# Nanobody mutations against a phosphoribosyltransferase domain-containing protein

The target is a phosphoribosyltransferase domain-containing protein from Heteroderinae.

Target sequence: MEESAERRALVVEDGAGHPLSLFSVPDCYCADIDSVLIPHGLIHDRIRQLATEIHREIGDRPLVLICLLKGAYRFFAVLAEWLAELRLTCNSGLSSIDGSLGGANVLLVDDIFDTGLTMSRVVESLNALTEPGGRIWTAVLLTKRTPRRRKDALREDFVAFSIPDRFVVGFGMDYNQRFRDLSHICVISQSGIAKYKSGR

Starting nanobody, numbered sequentially: QVQLQESGGGLVQAGGSLRLSCAASGSTSSILAMGWYRQAPGKEREFVAGITSSGRTNYADSVKGRFTISRDNDTVYLQMNSLKPEDTAVYYCAAIVRLGLGGVLLKDYWGQGTQVTVSS

A model of the two together, with the target as the first chain:
Amino acid sequence: MEESAERRALVVEDGAGHPLSLFSVPDCYCADIDSVLIPHGLIHDRIRQLATEIHREIGDRPLVLICLLKGAYRFFAVLAEWLAELRLTCNSGLSSIDGSLGGANVLLVDDIFDTGLTMSRVVESLNALTEPGGRIWTAVLLTKRTPRRRKDALREDFVAFSIPDRFVVGFGMDYNQRFRDLSHICVISQSGIAKYKSGR
Amino acid sequence: QVQLQESGGGLVQAGGSLRLSCAASGSTSSILAMGWYRQAPGKEREFVAGITSSGRTNYADSVKGRFTISRDNDTVYLQMNSLKPEDTAVYYCAAIVRLGLGGVLLKDYWGQGTQVTVSS
């Protein structure tokens, strides 16, 4: 039976979250954060395994990684280095051809998949670049379990975590230019939302 | 684009040592991993040692404890001690690079190779 990418994701349960007191969170954010949803160490371990899953599917074929948004840059950097290590150490043969301008395989990398609309538009725009013989793959750090998800949107190919429909920040993801420097993925509090809403 | 140039190969007696160097030129800030492969006559190319941009190292089982990979900026070194006739091969430098500003092309770049010959 074929397994969906979301079923291979690490599932974060609807009621999950850890008290801030158990984790290192900058003092300036302590009132702004409700909980640590996904700790830093778990994020890194899951990304390492996700890279292995991607490598098993794509192998040594030429691959272009594209980072869609600034919020995904930290995920992108960690993933790309693991993929490079796998190619260097697990290359089972010689590269048969170099990448050309057309027909390349593409991995689109993003932080959160919730409605699917942005990813679907980017895939549509890039399809001509991968034909013939190329493919567009998608990888996300987080997929949200949300009713806002469009039924006609693309399904993500690789997913690190499946999370409840919560407002998350950290690990590069922001709210109004704040919280990117959190090492954990955290749930923002109502007071944090209010505090930074207008950039005061 | 990246260009890789190996040096340091040669003839050495069994039990001896050699140090290989691989200098990368071009867009070297984009290198994610570098390492060494080798190919003996009539055999497939095999992984020897690698080092990532963050400093993680990997070694083939056949060379662990005898070979050490290290990096200084854009040059990677392979210190080969306690050499055996079985280590005789052409040694190739390889790099996995990112290309471009908006994306990363994961593509192998290879040097021309340097011969290492270990006499009994």
């Amino acid at each position: 039976m074929e397994e969906s990418a979301e079923r291979r994701a690490l599932v974060v349960e609807d009621g999950a979250g850890h008290p801030l007191s158990l984790f290192s969170v900058p003092d300036c954010y302590c009132a702004d954060i409700d909980s640590v949803l996904i700790p830093h160490g778990l994020i890194h371990d899951r990304i390492r395994q996700l890279a292995t899953e991607i490598h098993r599917e794509i192998g040594d074929r030429p691959l272009v990684l594209i980072c869609l948004l600034k919020g995904a840059y930290r995920f992108f950097a960690v993933l790309a280095e693991w993929l490079a290590e796998l190619r260097l150490t697990c290359n089972s043969g010689l590269s048969s051809i170099d990448g050309s301008l057309g027909g390349a395989n593409v991995l689109l990398v993003d932080d959160i998949f919730d409605t699917g609309l942005t990813m679907s538009r980017v895939v549509e725009s890039l399809n001509a670049l991968t034909e013939p013989g190329g493919r567009i793959w998608t990888a996300v750090l987080l997929t949200k379990r949300t009713p806002r998800r469009r039924k006609d949107a693309l399904r993500e190919d690789f997913v690190a975590f499946s999370i409840p429909d919560r407002f998350v920040v950290g690990f590069g993801m922001d709210y109004n230019q704040r919280f990117r420097d959190l090492s954990h993925i955290c749930v923002i509090s109502q007071s944090g939302i209010a505090k930074y809403k207008s950039g005061r | 684009q990246v260009q890789l140039q190996e040096s340091g190969g040669g003839l050495v007696q069994a039990g001896g040592s050699l140090r290989l160097s691989c200098a990368a030129s071009g867009s070297t800030s984009s290198i994610l991993a570098m390492g060494w492969y080798r190919q003996a006559p009539g055999k497939e190319r095999e992984f020897v040692a690698g080092i990532t941009s963050s400093g993680r190292t990997n070694y083939a089982d056949s060379v662990k404890g005898r070979f050490t990979i290290s990096r200084d900026n854009d040059t990677v070194y392979l210190q080969m001690n306690s050499l055996k006739p079985e280590d005789t091969a052409v040694y190739y430098c390889a790099a996995i690079v990112r290309l471009g500003l908006g994306g990363v092309l994961l593509k192998d770049y290879w040097g021309q190779g340097t011969q290492v010959t270990v006499s009994s």

All structures and binding effects here are computed, and only experiments could confirm them.

## CDR3 and the target's strand

Problem: Binder V104 pairs backbones with target L65 and packs on L65 and F76. G50 grazes target L88, and L105 grazes L63 and V64. How does the mutant G50Y, V104T, L105W compare with its parent, the starting design?

Solution: It is far less likely to bind, by the model. No reliable pose emerges. Two enlarged side chains may crowd the interface, though the polar threonine could also contribute.

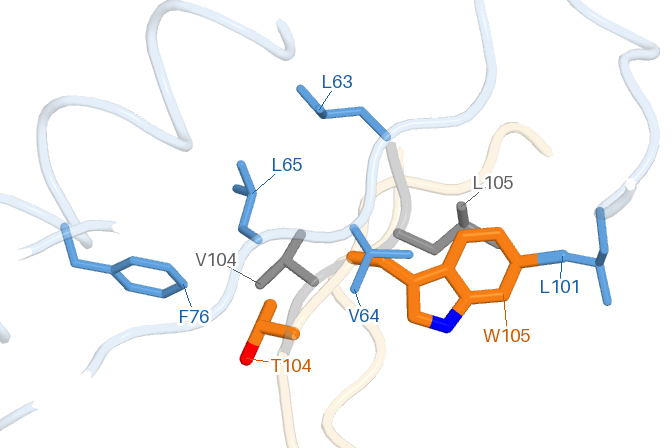
V104T and L105W near target L63, V64, L65 and F76, with old side chains gray, new ones orange and target residues blue. The close-ups each come from a single predicted structure, whose polar contacts are dashed; the text goes by what most predictions agree on, which may be fewer bonds.

Problem: Binder N58 hydrogen-bonds to target E85 and packs on T89, G103 brushes L65, and V104 meets L65 and F76. What do N58H, G103I and V104A do?

Solution: This mutant is predicted to bind more tightly and becomes the parent. H58 keeps both contacts and adds packing on E85, I103 grazes V64, L65 and F76, and A104 retains only the backbone bond. Binder G102 now pairs with target C67, so closer strand pairing may explain the gain.

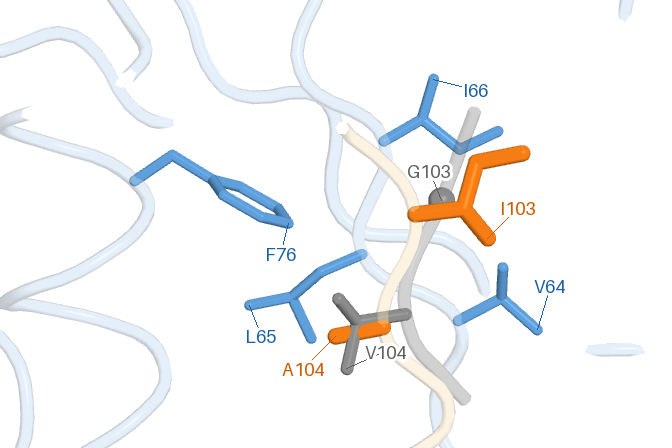
V104A and G103I near target V64, L65, I66 and F76.

Problem: Binder R56 forms salt bridges with target E81 and E85 and packs on W82, while L105 packs on I97. What follows from R56S with L105R?

Solution: Binding is much less likely, by the model, and no dependable pose is found. Serine cannot form the salt bridges, and arginine brings charge to a hydrophobic contact. Either could be responsible.

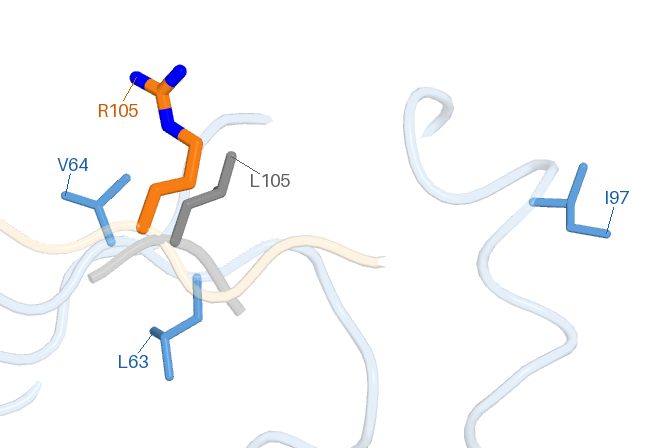
L105R near target L63, V64 and I97.

## CDR2 and the helix glutamates

Problem: Binder S54 hydrogen-bonds to target E81, and R56 bridges E81 and E85. What if S54R and R56A shift the arginine along the loop?

Solution: The mutant is predicted to bind far more weakly. R54 packs on W82 without a salt bridge, A56 hardly reaches E85, and binder T52 and S53 lose contacts with E81. The charge apparently needs precise placement.

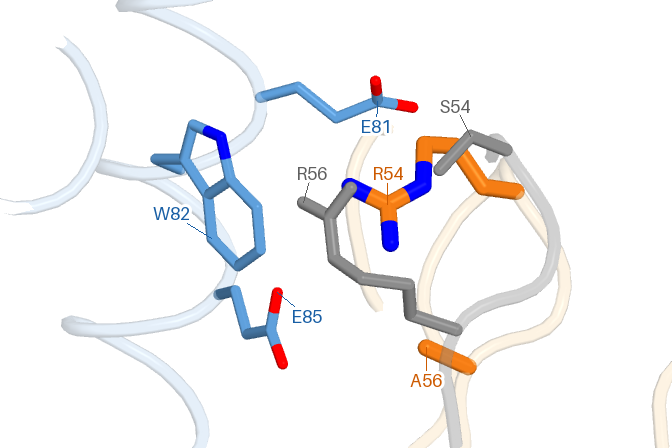
S54R and R56A near target E81, W82 and E85.

Problem: Binder R56 engages both target glutamates, and G102 pairs backbones with C67. How does R56N with G102A fare?

Solution: By the model, it is far less likely to bind. A102 keeps the backbone bond, but N56 only skims E85. The missing salt bridges are the likelier cause, although alanine is not cleared.

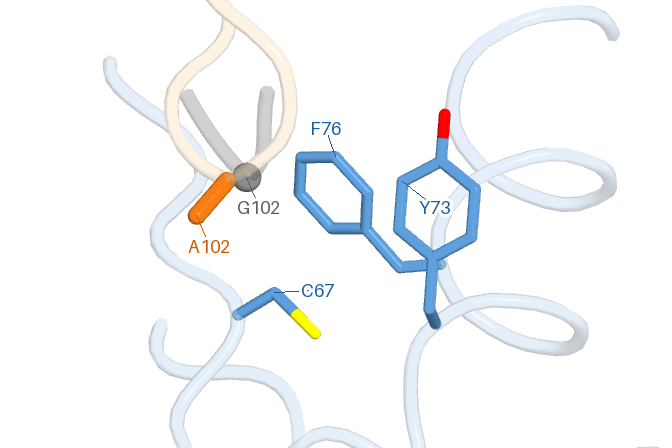
G102A near target C67, Y73 and F76.

## The CDR3 loop from tip to base

Problem: Binder L105 packs on target I97. L106 makes backbone hydrogen bonds to L63 and R87 and packs among L63, L65, L83, A84 and R87. What about L105F with L106E?

Solution: Much weaker binding is predicted, with no trustworthy pose. Burying glutamate among leucines is probably costly, and phenylalanine may add crowding.

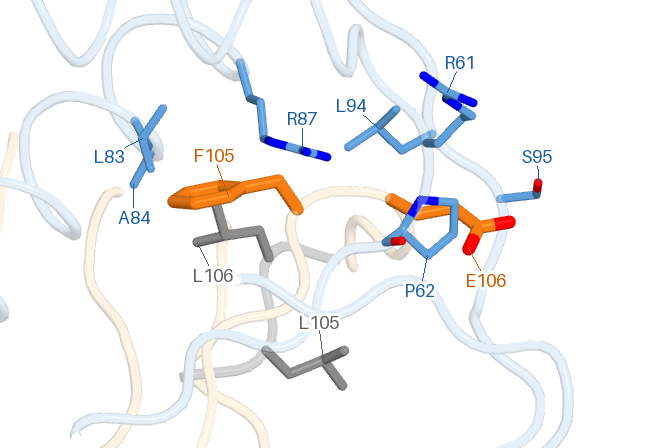
L106E and L105F, laid onto the parent's pose, near target P62, L83, A84 and R87.

Problem: Binder L105 rests on target I97, and D108 hydrogen-bonds to the L94 backbone. What do L105M and D108N change?

Solution: The mutant is more likely to bind, by the model, and is the new parent. M105 packs on V64, while N108 gives up the hydrogen bond and just grazes R87. Flexible, uncharged methionine may fit where tryptophan, phenylalanine and arginine perhaps do not, but removing the aspartate's charge could matter too.

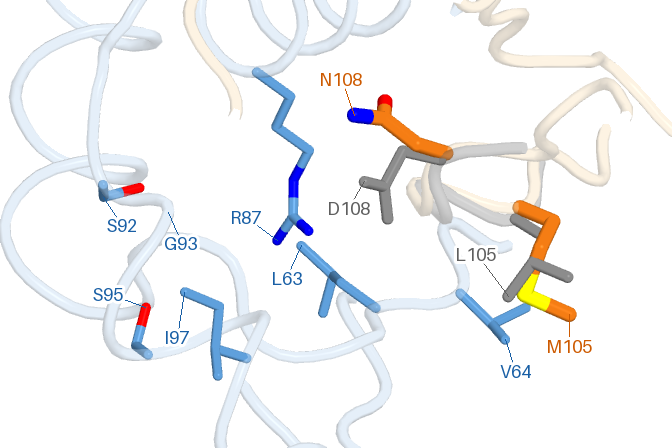
D108N and L105M near target V64, R87 and I97.

Problem: Binder H58 hydrogen-bonds to target E85 and packs on E85 and T89, and A104 pairs with L65. What is the effect of H58N with A104L?

Solution: This mutant is predicted to bind more weakly. N58 keeps the hydrogen bond but loses the E85 packing. L104 packs on L65, yet binder L101 and M105 lose their packing on target Y73 and V64, and T52 loses its bond to E81. The larger side chain may displace CDR3.

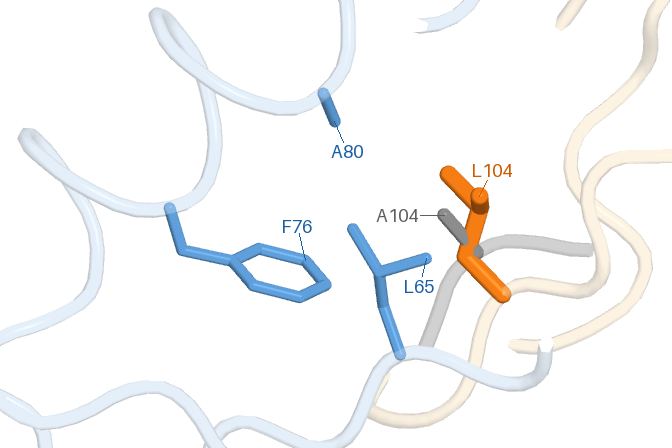
A104L near target L65, F76 and A80.

Problem: Binder L101 packs on target Y73, and N108 lightly touches R87. Where do L101P and N108S lead?

Solution: Predicted binding is about the same, so the parent stays. P101 still packs on Y73, and S108 has no lasting contact. The framework gains contacts with target S96 and I97 without evident benefit. Both mutated positions seem tolerant.

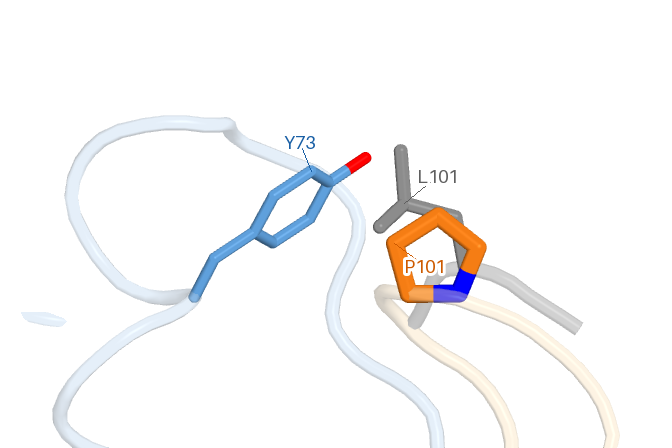
L101P beside target Y73.

## Where the three loops meet helix and strand

Problem: Binder T52 hydrogen-bonds to target E81 and packs on E81 and E85. I96 packs on A84, R87 and L88, and G102 pairs with C67. How do T52K, I96W and G102W fare together?

Solution: The model finds the mutant far less likely to bind and gives no convincing pose. All three mutations add bulk at existing contacts, so crowding is plausible.

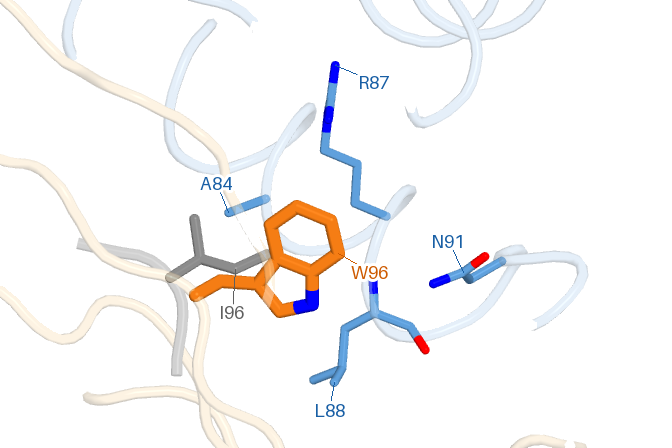
I96W near target A84, R87, L88 and N91.

Problem: Binder L32 packs on target A80 and A84, and G102 pairs with C67. What results from L32N with G102A?

Solution: Binding is predicted to be much weaker. A102 keeps its backbone bond. N32 trades A80 for a hydrogen bond to E81, while binder T52 and S53 lose contacts with that glutamate. A polar group may suit the alanine patch poorly, but both mutants carrying G102A fall sharply, so it remains suspect.

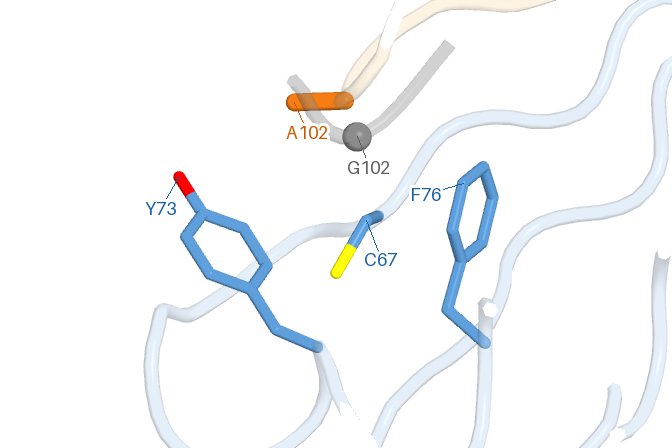
G102A near target C67, Y73 and F76.

Problem: Binder L32 covers target A80 and A84, and I96 meets A84, R87 and L88. What happens with L32I and I96S?

Solution: Tighter binding is predicted, and this mutant becomes the parent. I32 keeps both alanines and adds E81, whereas S96 merely brushes A84. Binder F47 gains a backbone hydrogen bond to target N91 and R98 packs on F76, though several other contacts fade. A smaller residue at 96 may let the nanobody settle differently, but neither mutation is tested alone.

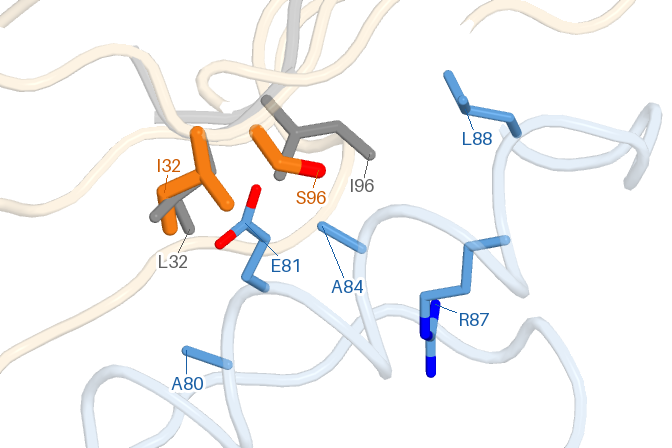
L32I and I96S near target A80, E81, A84, R87 and L88.

Problem: Binder S54 hydrogen-bonds to target E81. L106 pairs with L63 and packs on L65, L83 and R87. How does S54M with L106Q compare?

Solution: It is much less likely to bind, by the model, and lacks a reliable pose. Methionine removes a hydroxyl suited to E81, and glutamine, like glutamate earlier, puts a polar group among leucines. Both may hurt.

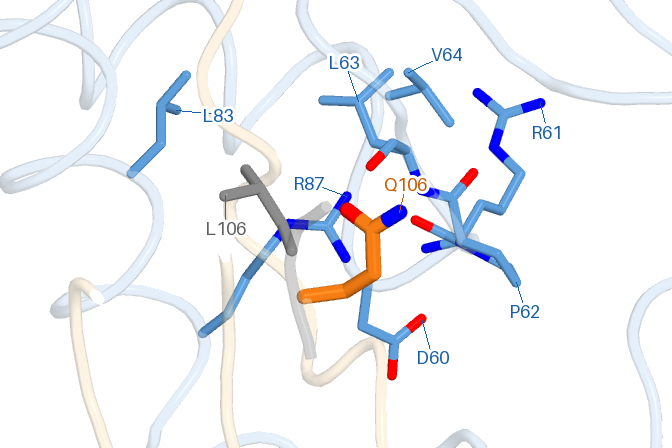
L106Q, laid onto the parent's pose, near target L63, L83 and R87.

Problem: Binder M34 grazes target L88, G102 pairs with C67, and I103 grazes V64, L65 and F76. What do M34I, G102M and I103Y do?

Solution: The mutant is predicted to bind more weakly. I34 and M102 keep the old contacts and Y103 packs on I66, while binder A33 leaves target A84 and L106 gains it. These contacts offer no clear explanation.

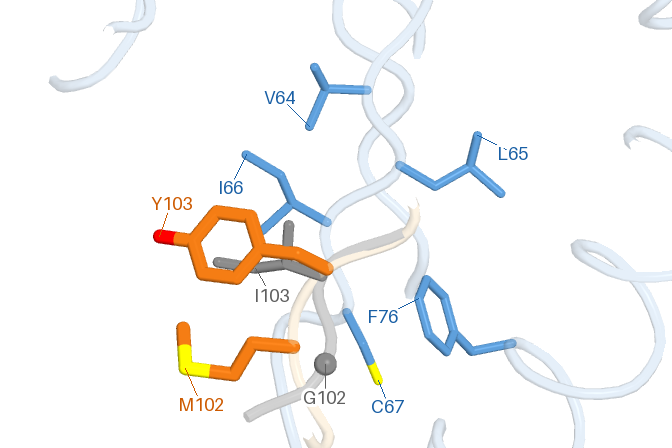
G102M and I103Y near target V64, L65, I66, C67 and F76.

Problem: Binder R56 bridges target E81 and E85, and K107 hydrogen-bonds to the backbones of R87 and C90. What comes of R56D with K107Q?

Solution: Far weaker binding is predicted. D56 sits close to the like-charged E85, and Q107 only packs on R87. Binder R98 picks up a salt bridge with E81, but repulsion and the lost bonds probably outweigh it.

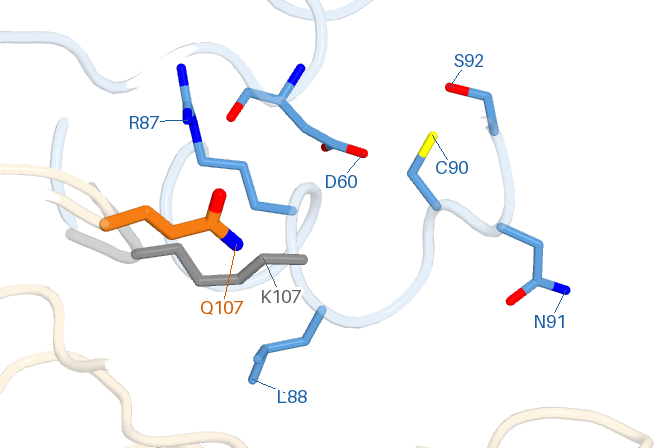
K107Q near target R87, L88, C90 and N91.

## What the target wants

The best design carries L32I, N58H, I96S, G103I, V104A, L105M and D108N. It has a confidently modelled interface and is predicted to bind far more tightly than the start.

Final sequence: QVQLQESGGGLVQAGGSLRLSCAASGSTSSIIAMGWYRQAPGKEREFVAGITSSGRTHYADSVKGRFTISRDNDTVYLQMNSLKPEDTAVYYCAASVRLGLGIAMLKNYWGQGTQVTVSS

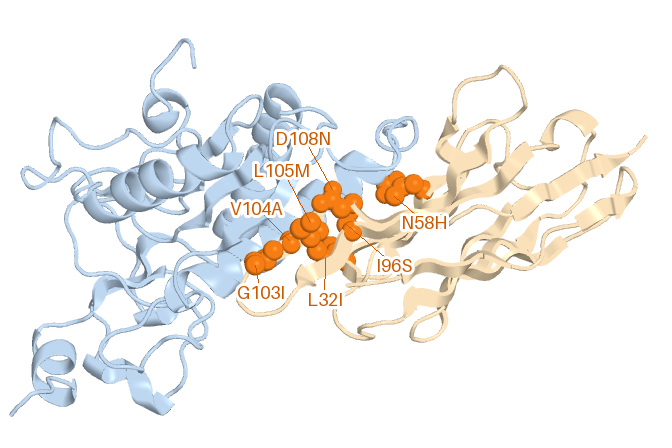
The final complex, with the target pale blue, the binder pale orange and the changed side chains as orange spheres.

Since the mutations came in groups, single-position preferences are inferences. Against target E81 and E85, the predictions favor binder R56 for salt bridges, small hydroxyl side chains at 52 to 54, and histidine at 58. Every mutant lacking R56 is predicted to bind far more weakly.

Along target L63, L65 and C67, they favor backbone pairing through binder L106, A104 and G102, with flexible methionine at 105 and a hydrophobic side chain at 106. Over target A80, A84 and L88, they favor nonpolar I32 and A33, with a small residue nearby at 96. Binder Y37, F47 and K107 hold the helix end and following loop.

They disfavor acid at binder 56, polar groups at 32 or 106, aromatic or charged residues at 105, and added bulk at 102 or 104.